# Nanobody design against a RelE/ParE family toxin

The target is a type II toxin-antitoxin system RelE/ParE family toxin from Flavobacteriaceae.

Target sequence: MEYQIQVAKEAEKDLSIAICHYKISGLEREFIEDFLYQISYLKSNPHLFQIRYRNVRKLHFNVFNYSIHYLIKGNIVYILRILSHRQEYLNKPNALKK

Starting nanobody (VHH), numbered sequentially rather than by an antibody scheme: QVQLQESGGGLVQPGGSLRLSCSASGSNPDFKLMGWYRQALGKQRELVANIVSDGYTDYIDSVKGRFTISRDNAKNMVYLQMNSLKPEDTAVYFCNADEFDYKDLLNSPEYWGQGTQVTVSS

Predicted complex (target, then binder):
């Protein structure tokens, strides 16, 4: 079964910011290729990774220190966020920061 | 058909300021990523600054604190405010725009202006 991918507006913003950042060092193509590899993996195997928080699953990039946060409903994979590990820490619930 | 037009270049003394402008026009001028590049005589074109439509910016180290990129999405304009100019900033400055289609990231169309000369004479 091949899943459909839908990218949330917040994830589109995350992606554009990351690409803008990596253009400065000339790594934007490699970043895009890592992202597209992960998307292709999610189309076939979205259930492989454990639920981390409130039905949200996480898939790490191969090369870059980023992760895709997503959920599955029916045959659709919803890409919610694309965050660096620093951005993930800043988005943790305050209870976990105590 | 997309067209980019730069303006605001010129001759300035060291320590001076210039403000470059770039207008984007055409059948679909909603660009997610825009930027400024420069090319000095005999050198390769280098990225100077870029900006995302939601306001995120980034710069090369040699211009941080001196240059500011901004955009006006309603007017389809991008600007580069250049302060504390140095002779090494002398170059032709090019406006760049990328449609940035997340559905086809590796094949998104990219557009360039004709360039505007900035000369900082010592």
């Amino acid at each position: 079964m091949e899943y459909q991918i839908q990218v949330a507006k917040e994830a589109e913003k995350d992606l554009s910011i990351a690409i803008c950042h990596y253009k400065i060092s000339g790594l934007e193509r490699e970043f895009i290729e890592d992202f597209l590899y992960q998307i292709s993996y999610l189309k076939s195997n979205p259930h492989l990774f454990q639920i981390r928080y409130r039905n949200v699953r996480k898939l790490h990039f191969n090369v870059f220190n980023y992760s895709i946060h997503y959920l599955i409903k029916g045959n659709i994979v919803y890409i919610l966020r694309i965050l660096s590990h620093r951005q993930e820490y800043l988005n943790k619930p305050n209870a976990l920061k105590k | 058909q997309v067209q980019l037009q730069e303006s605001g270049g010129g001759l300035v003394q060291p320590g001076g300021s210039l403000r470059l402008s770039c207008s984007a026009s055409g059948s679909n001028p909603d660009f997610k990523l825009m930027g400024w590049y420069r090319q000095a005589l005999g050198k390769q074109r280098e990225l100077v600054a870029n900006i995302v439509s939601d306001g995120y910016t980034d710069y090369i180290d040699s211009v941080k604190g001196r240059f500011t990129i901004s955009r006006d999405n309603a007017k389809n304009m991008v600007y580069l405010q250049m302060n504390s100019l140095k002779p090494e900033d002398t170059a032709v400055y090019f406006c760049n725009a990328d449609e940035f289609d997340y559905k086809d990231l590796l094949n998104s169309p990219e557009y360039w202006g004709q360039g505007t000369q900035v000369t900082v004479s010592s």

All structures and binding outcomes here are computed predictions, not measurements.

## 1. D54T and Y102W

The first candidate makes two substitutions in the starting design, the initial reference. Binder D54, in CDR2, lies against target K13, while binder Y102, in CDR3, rests on target V7 and E12.

This form of the binder is predicted to grip the target more tightly, and it becomes the reference. T54 still meets K13. W102 keeps the tyrosine's partners, reaches target I5 and hydrogen-bonds to E12, while binder L106 loses touch with target E33. An indole can cover more of the nonpolar strand surface at I5 and V7, but because the substitutions arrive together, neither can be credited with the gain.

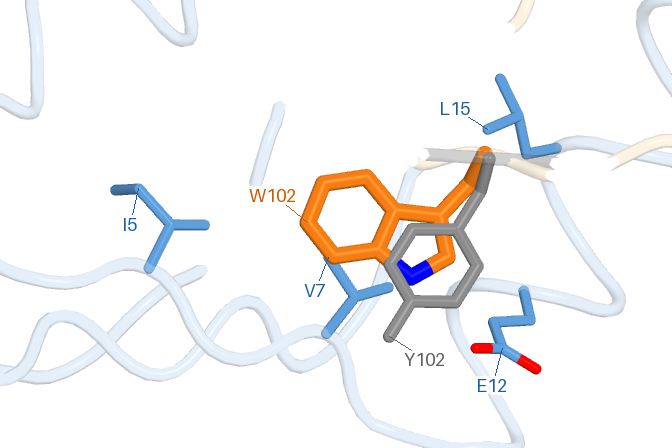
Y102W is shown with target I5, V7, E12 and L15, with the old side chain in gray, the new one in orange and target residues in blue. In every panel, a dashed line is a polar contact in that particular model; a bond that most other predictions lack is treated as absent in the text.

## 2. W102Y and L106E

Both substitutions fall in CDR3. Binder W102 covers target I5, V7 and E12, and binder L106 sits against the helical target residues I32 and L36.

Predicted affinity drops sharply, so the reference stands. The model cannot place this candidate reliably, which leaves no new contacts to read. Glutamate would bring a charge to a greasy surface that suits leucine, a plausible cause, although this pair alone cannot separate it from the return to tyrosine.

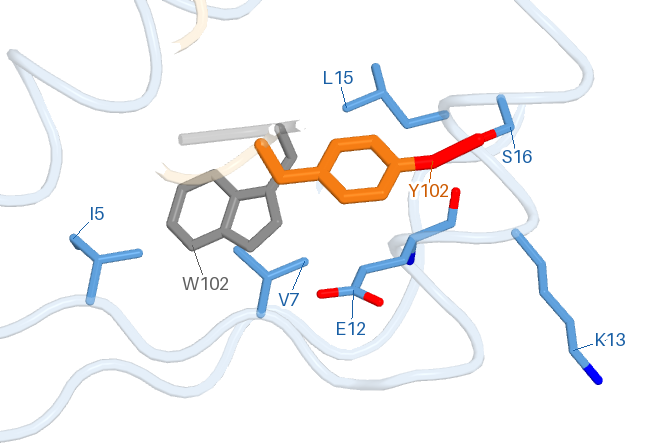
W102Y is shown with target I5, V7, E12, K13, L15 and S16.

## 3. Y56S

In the reference, binder Y56 in CDR2 lies across target I17, C20 and H21, which share one face of a helix. This candidate replaces it with serine.

With Y56S in place, the binder is expected to bind far worse, and the tyrosine stays. No dependable pose emerges. Serine is probably too short to stand in for a ring that spans a helical turn.

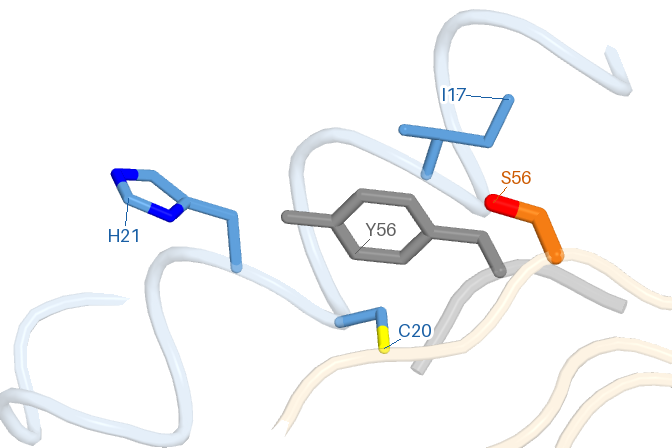
Y56S is shown with target I17, C20 and H21.

## 4. V52T

Binder V52, also in CDR2, touches target S16 and C20. Threonine keeps its branched shape but trades a methyl group for a hydroxyl.

The V52T form is predicted to hold the target more tightly and takes over as the reference. T52 stays on C20 and now meets target I17 rather than S16. A small, partly polar side chain may settle better on this mixed surface, though no new hydrogen bond appears to account for the gain.

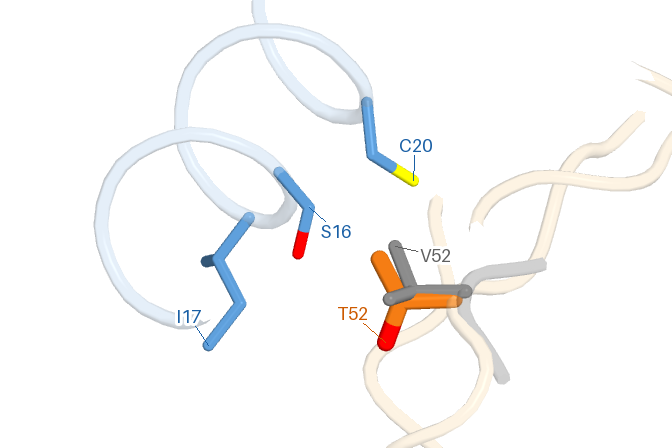
V52T is shown with target S16, I17 and C20.

## 5. N50I and F100G

Binder N50, in CDR2, rests on target C20 and hydrogen-bonds to its backbone. Binder F100, in CDR3, lies against target L15, S16 and I19.

Computed affinity goes down, and neither substitution is kept. I50 touches target C20, K23 and I24, but its side chain cannot form the hydrogen bond. G100 makes no lasting contact, and the salt bridge from binder E110 to target K23 disappears. The isoleucine's wider reach apparently fails to offset these losses, though the blame cannot be divided between the substitutions.

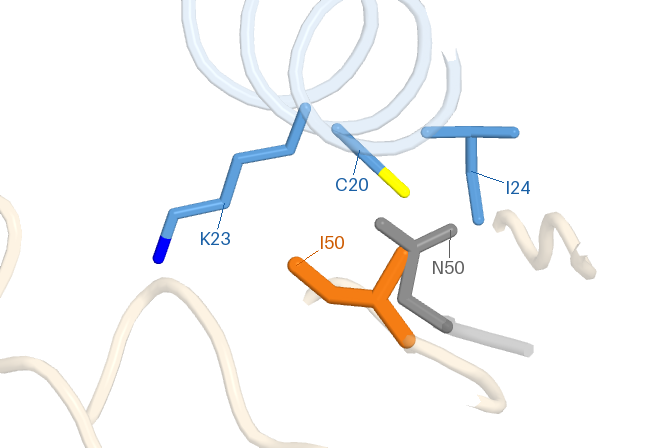
N50I is shown with target C20, K23 and I24.

## 6. T52S and Y56S

This candidate puts serine at two nearby CDR2 positions. Binder T52 touches target I17 and C20, and binder Y56 covers those residues along with H21.

With both serines in place, the binder is expected to bind far worse, leaving the reference unchanged. The complex has no trustworthy pose. Y56S was already very damaging alone in candidate 3 and could explain the whole result, so little can be learned about serine at 52.

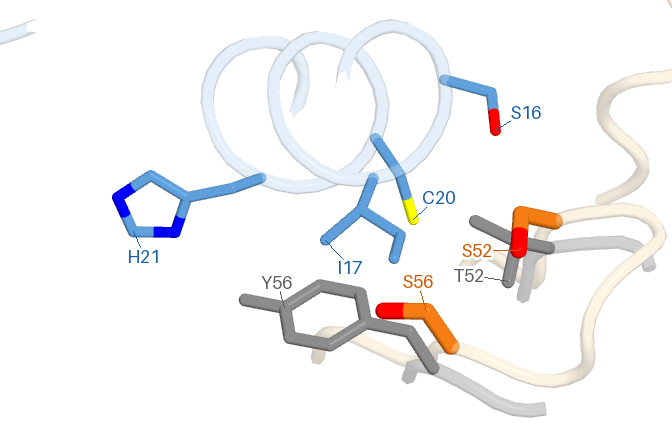
Y56S and T52S are shown with target S16, I17, C20 and H21.

## 7. Y56T

Threonine now replaces binder Y56, the ring lying over target I17, C20 and H21.

The Y56T form is predicted to grip less tightly and is set aside. T56 holds on to I17 but no longer reaches C20 or H21. Elsewhere, binder L106 picks up target R29, without rescuing the candidate. Threonine's extra methyl group may explain why the loss is milder than with serine, but it still covers much less of the helix than tyrosine does.

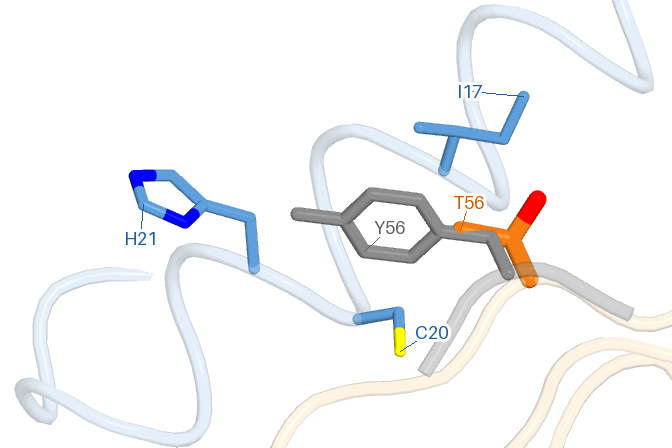
Y56T is shown with target I17, C20 and H21.

## 8. N50R and Y59D

Both substitutions are in CDR2. Binder N50 contacts target C20 and bonds to its backbone, whereas binder Y59 only grazes target I24.

Predicted affinity falls steeply, and the reference is retained. The model finds no convincing arrangement for the complex. Arginine may be too long for the asparagine's site and would bring positive charge near target K23. Aspartate at 59 could instead disturb the nanobody's own packing, and the two possibilities remain unresolved.

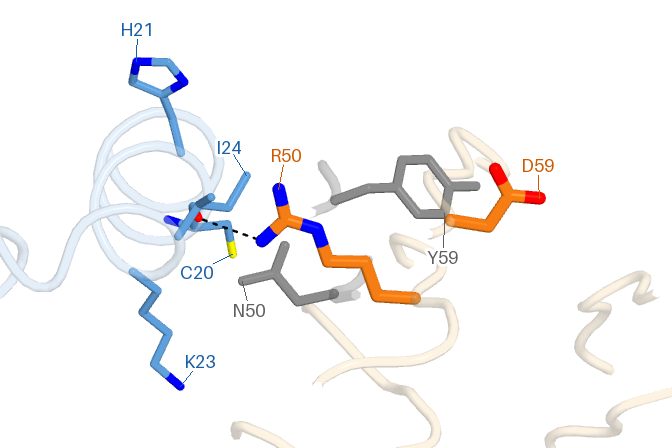
N50R and Y59D are shown with target C20, H21, K23 and I24.

## 9. K32P and N96S

Binder K32 is in CDR1, and binder N96 is at the base of CDR3. Neither is in sustained contact with the target.

With K32P and N96S in place, the binder is expected to bind better, and this candidate becomes the reference. P32 just brushes target S16, and S96 stays off the target. Binder L106 gains target R29, while binder F100 loses target L15. These small shifts do not explain the improvement. Proline might stiffen CDR1, or serine might change how CDR3 is seated, but neither is tested alone.

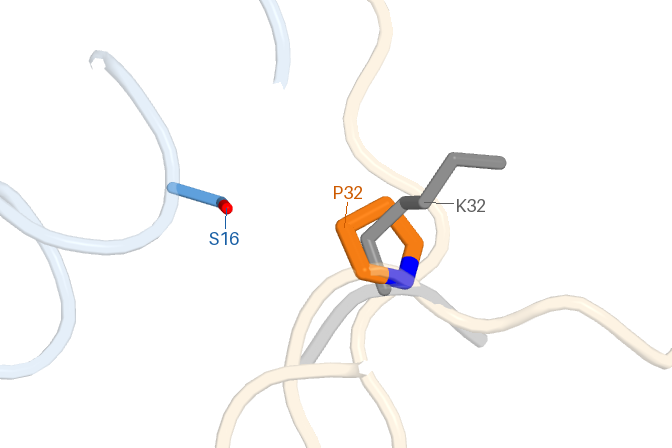
K32P is shown with target S16.

## 10. D30T and L106E

Binder D30, in CDR1, has no regular partner on the target. Binder L106 nestles against target R29, I32 and L36.

This form is predicted to hold the target far less tightly, and it is dropped. T30 also stays clear of the target, while E106 keeps only L36. The glutamate forms no salt bridge with R29, despite their opposite charges. Lost hydrophobic packing is the likelier cause, consistent with candidate 2, although an indirect effect of D30T cannot be excluded.

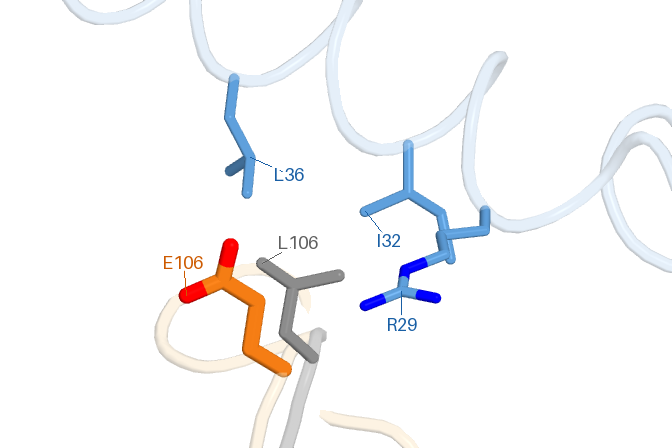
L106E is shown with target R29, I32 and L36.

## 11. Y56S

Y56S returns, this time on a reference that has acquired V52T, K32P and N96S. Binder Y56 still spans target I17, C20 and H21.

Computed affinity is down by a wide margin, and Y56 is kept. This time there is a pose to inspect, in which S56 touches only I17. Leaving C20 and H21 without the ring is the probable cost, and the intervening improvements do not make the tyrosine dispensable.

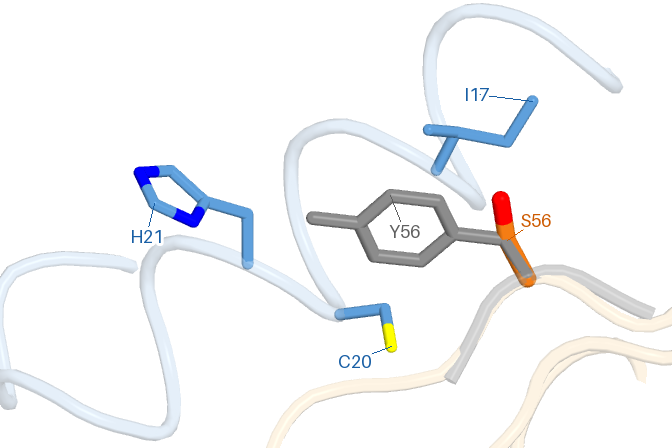
Y56S is shown with target I17, C20 and H21.

## 12. K103R

Binder K103, in CDR3, makes no persistent contact with the target. Arginine preserves its positive charge.

With K103R in place, the binder is expected to bind about as well as before, so the reference does not change. R103 finds no stable partner either, which fits a conservative exchange at an exposed position. Binder L106 loses target R29 at no evident cost, suggesting that this contact is secondary.

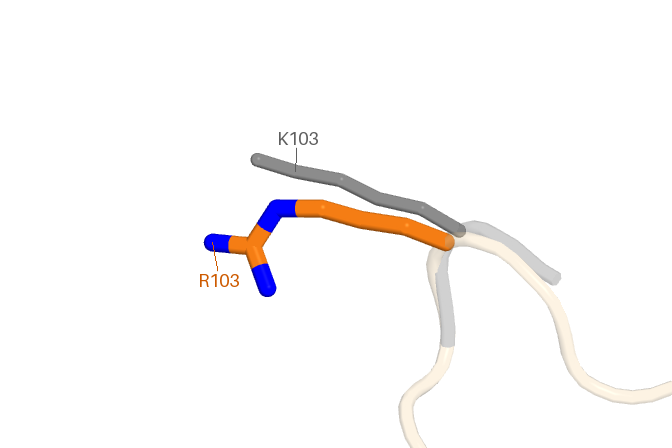
K103R is shown, with no target residue close enough to be drawn.

## 13. Y56W

This candidate swaps binder Y56, with its contacts to target I17, C20 and H21, for a larger aromatic residue.

The Y56W form is predicted to grip far less tightly and is not carried forward. Despite its size, W56 retains only I17, just as serine and threonine do. The indole presumably cannot lie where the phenol ring does. Taken together, the variants suggest that the site needs tyrosine's particular shape, and possibly its hydroxyl, rather than bulk alone.

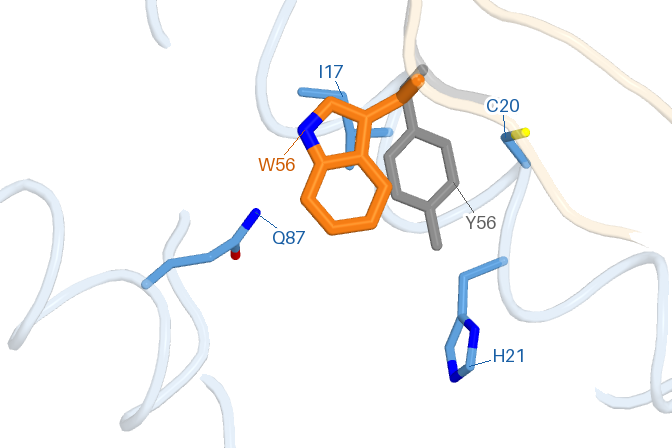
Y56W is shown with target I17, C20, H21 and Q87.

## 14. K103R and L106E

Two CDR3 substitutions are combined here. Binder K103 is free of the target, while binder L106 contacts target R29, I32 and L36.

Predicted affinity is much lower, and the reference holds. R103 forms a salt bridge with target E12, but E106 has no lasting contact at all. Since K103R alone makes little difference on this same reference, L106E is the likely cause. The new ion pair apparently cannot replace a leucine seated on a hydrophobic patch.

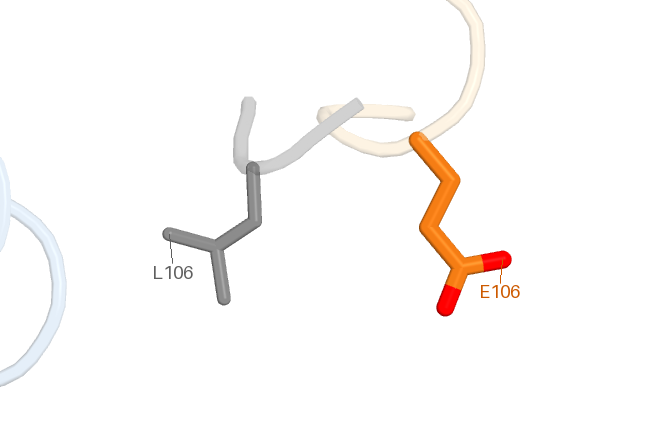
L106E is shown with the old binder laid onto the new pose, and no target residue is close enough to be drawn.

## 15. P29S and E99T

Binder P29 lies in CDR1 and binder E99 in CDR3. Neither engages the target consistently.

With P29S and E99T in place, the binder is expected to bind far worse, and both are discarded. S29 and T99 also stay off the target, so the contacts offer no explanation. Removing the proline could loosen CDR1, or replacing the glutamate could reshape CDR3 beside binder F100, but both ideas are conjecture.

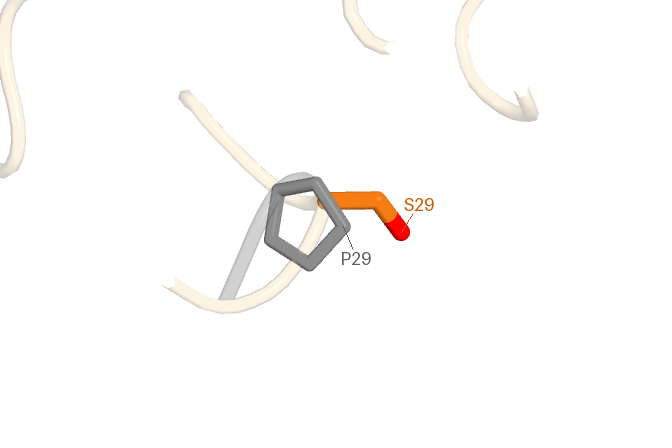
P29S is shown, with no target residue close enough to be drawn.

## 16. W102Y

This candidate restores the original tyrosine at binder position 102. In the current reference, W102 lies on target I5 and V7, without its earlier hydrogen bond to E12.

The W102Y form is predicted to grip about as tightly, and the reference keeps its tryptophan. Y102 leaves the strand and rests on target E12 and L15, so either ring seems able to find useful surface. This points further to L106E as the problem in candidate 2. It also cautions against crediting tryptophan for the gain in candidate 1, although the background has since changed.

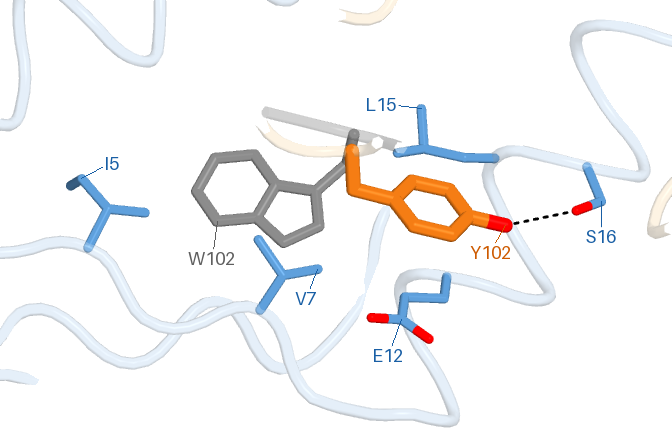
W102Y is shown with target I5, V7, E12, L15 and S16.

## The resulting design

The best design overall is candidate 9, which carries K32P, V52T, D54T, N96S and Y102W. It is predicted to bind far better than the starting nanobody, and confidence in its modelled interface is moderate.

Final sequence: QVQLQESGGGLVQPGGSLRLSCSASGSNPDFPLMGWYRQALGKQRELVANITSTGYTDYIDSVKGRFTISRDNAKNMVYLQMNSLKPEDTAVYFCSADEFDWKDLLNSPEYWGQGTQVTVSS

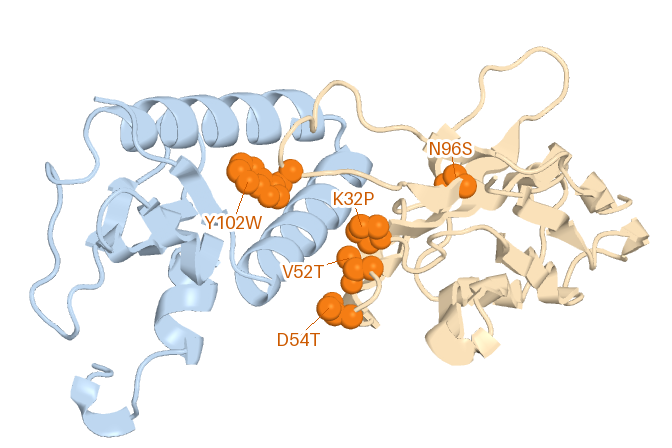
The whole final complex is shown with the target in pale blue, the binder in pale orange and the side chains that differ from the start as orange spheres.

## What this target wants from a binder

The predictions favor close coverage of the target helix from K13 to I24. The clearest preference is for tyrosine at binder position 56, across target I17, C20 and H21. Threonine is favored over valine at 52, and threonine at 54 stays against target K13. Binder N50, which bonds to the backbone of target C20, is best retained, though its replacements are only tested in pairs.

In CDR3, the models favor nonpolar side chains, particularly binder L106 against target I32 and L36. Either tryptophan or tyrosine serves at 102. Binder F100 covers target S16 and I19, and binder L105 meets target L15, I32 and F35, but neither is probed alone.

Several unvaried residues complete the modelled interface. Binder D98 and E110 form salt bridges with target K23, binder D58 hydrogen-bonds to target H21, and binder L33 and L47 pack along the stretch from target C20 to I24.

The predictions argue against serine, threonine or tryptophan at binder position 56 and against glutamate at 106. They also counsel care away from the interface, where K32P with N96S helps and P29S with E99T does great harm, for reasons the contacts do not reveal.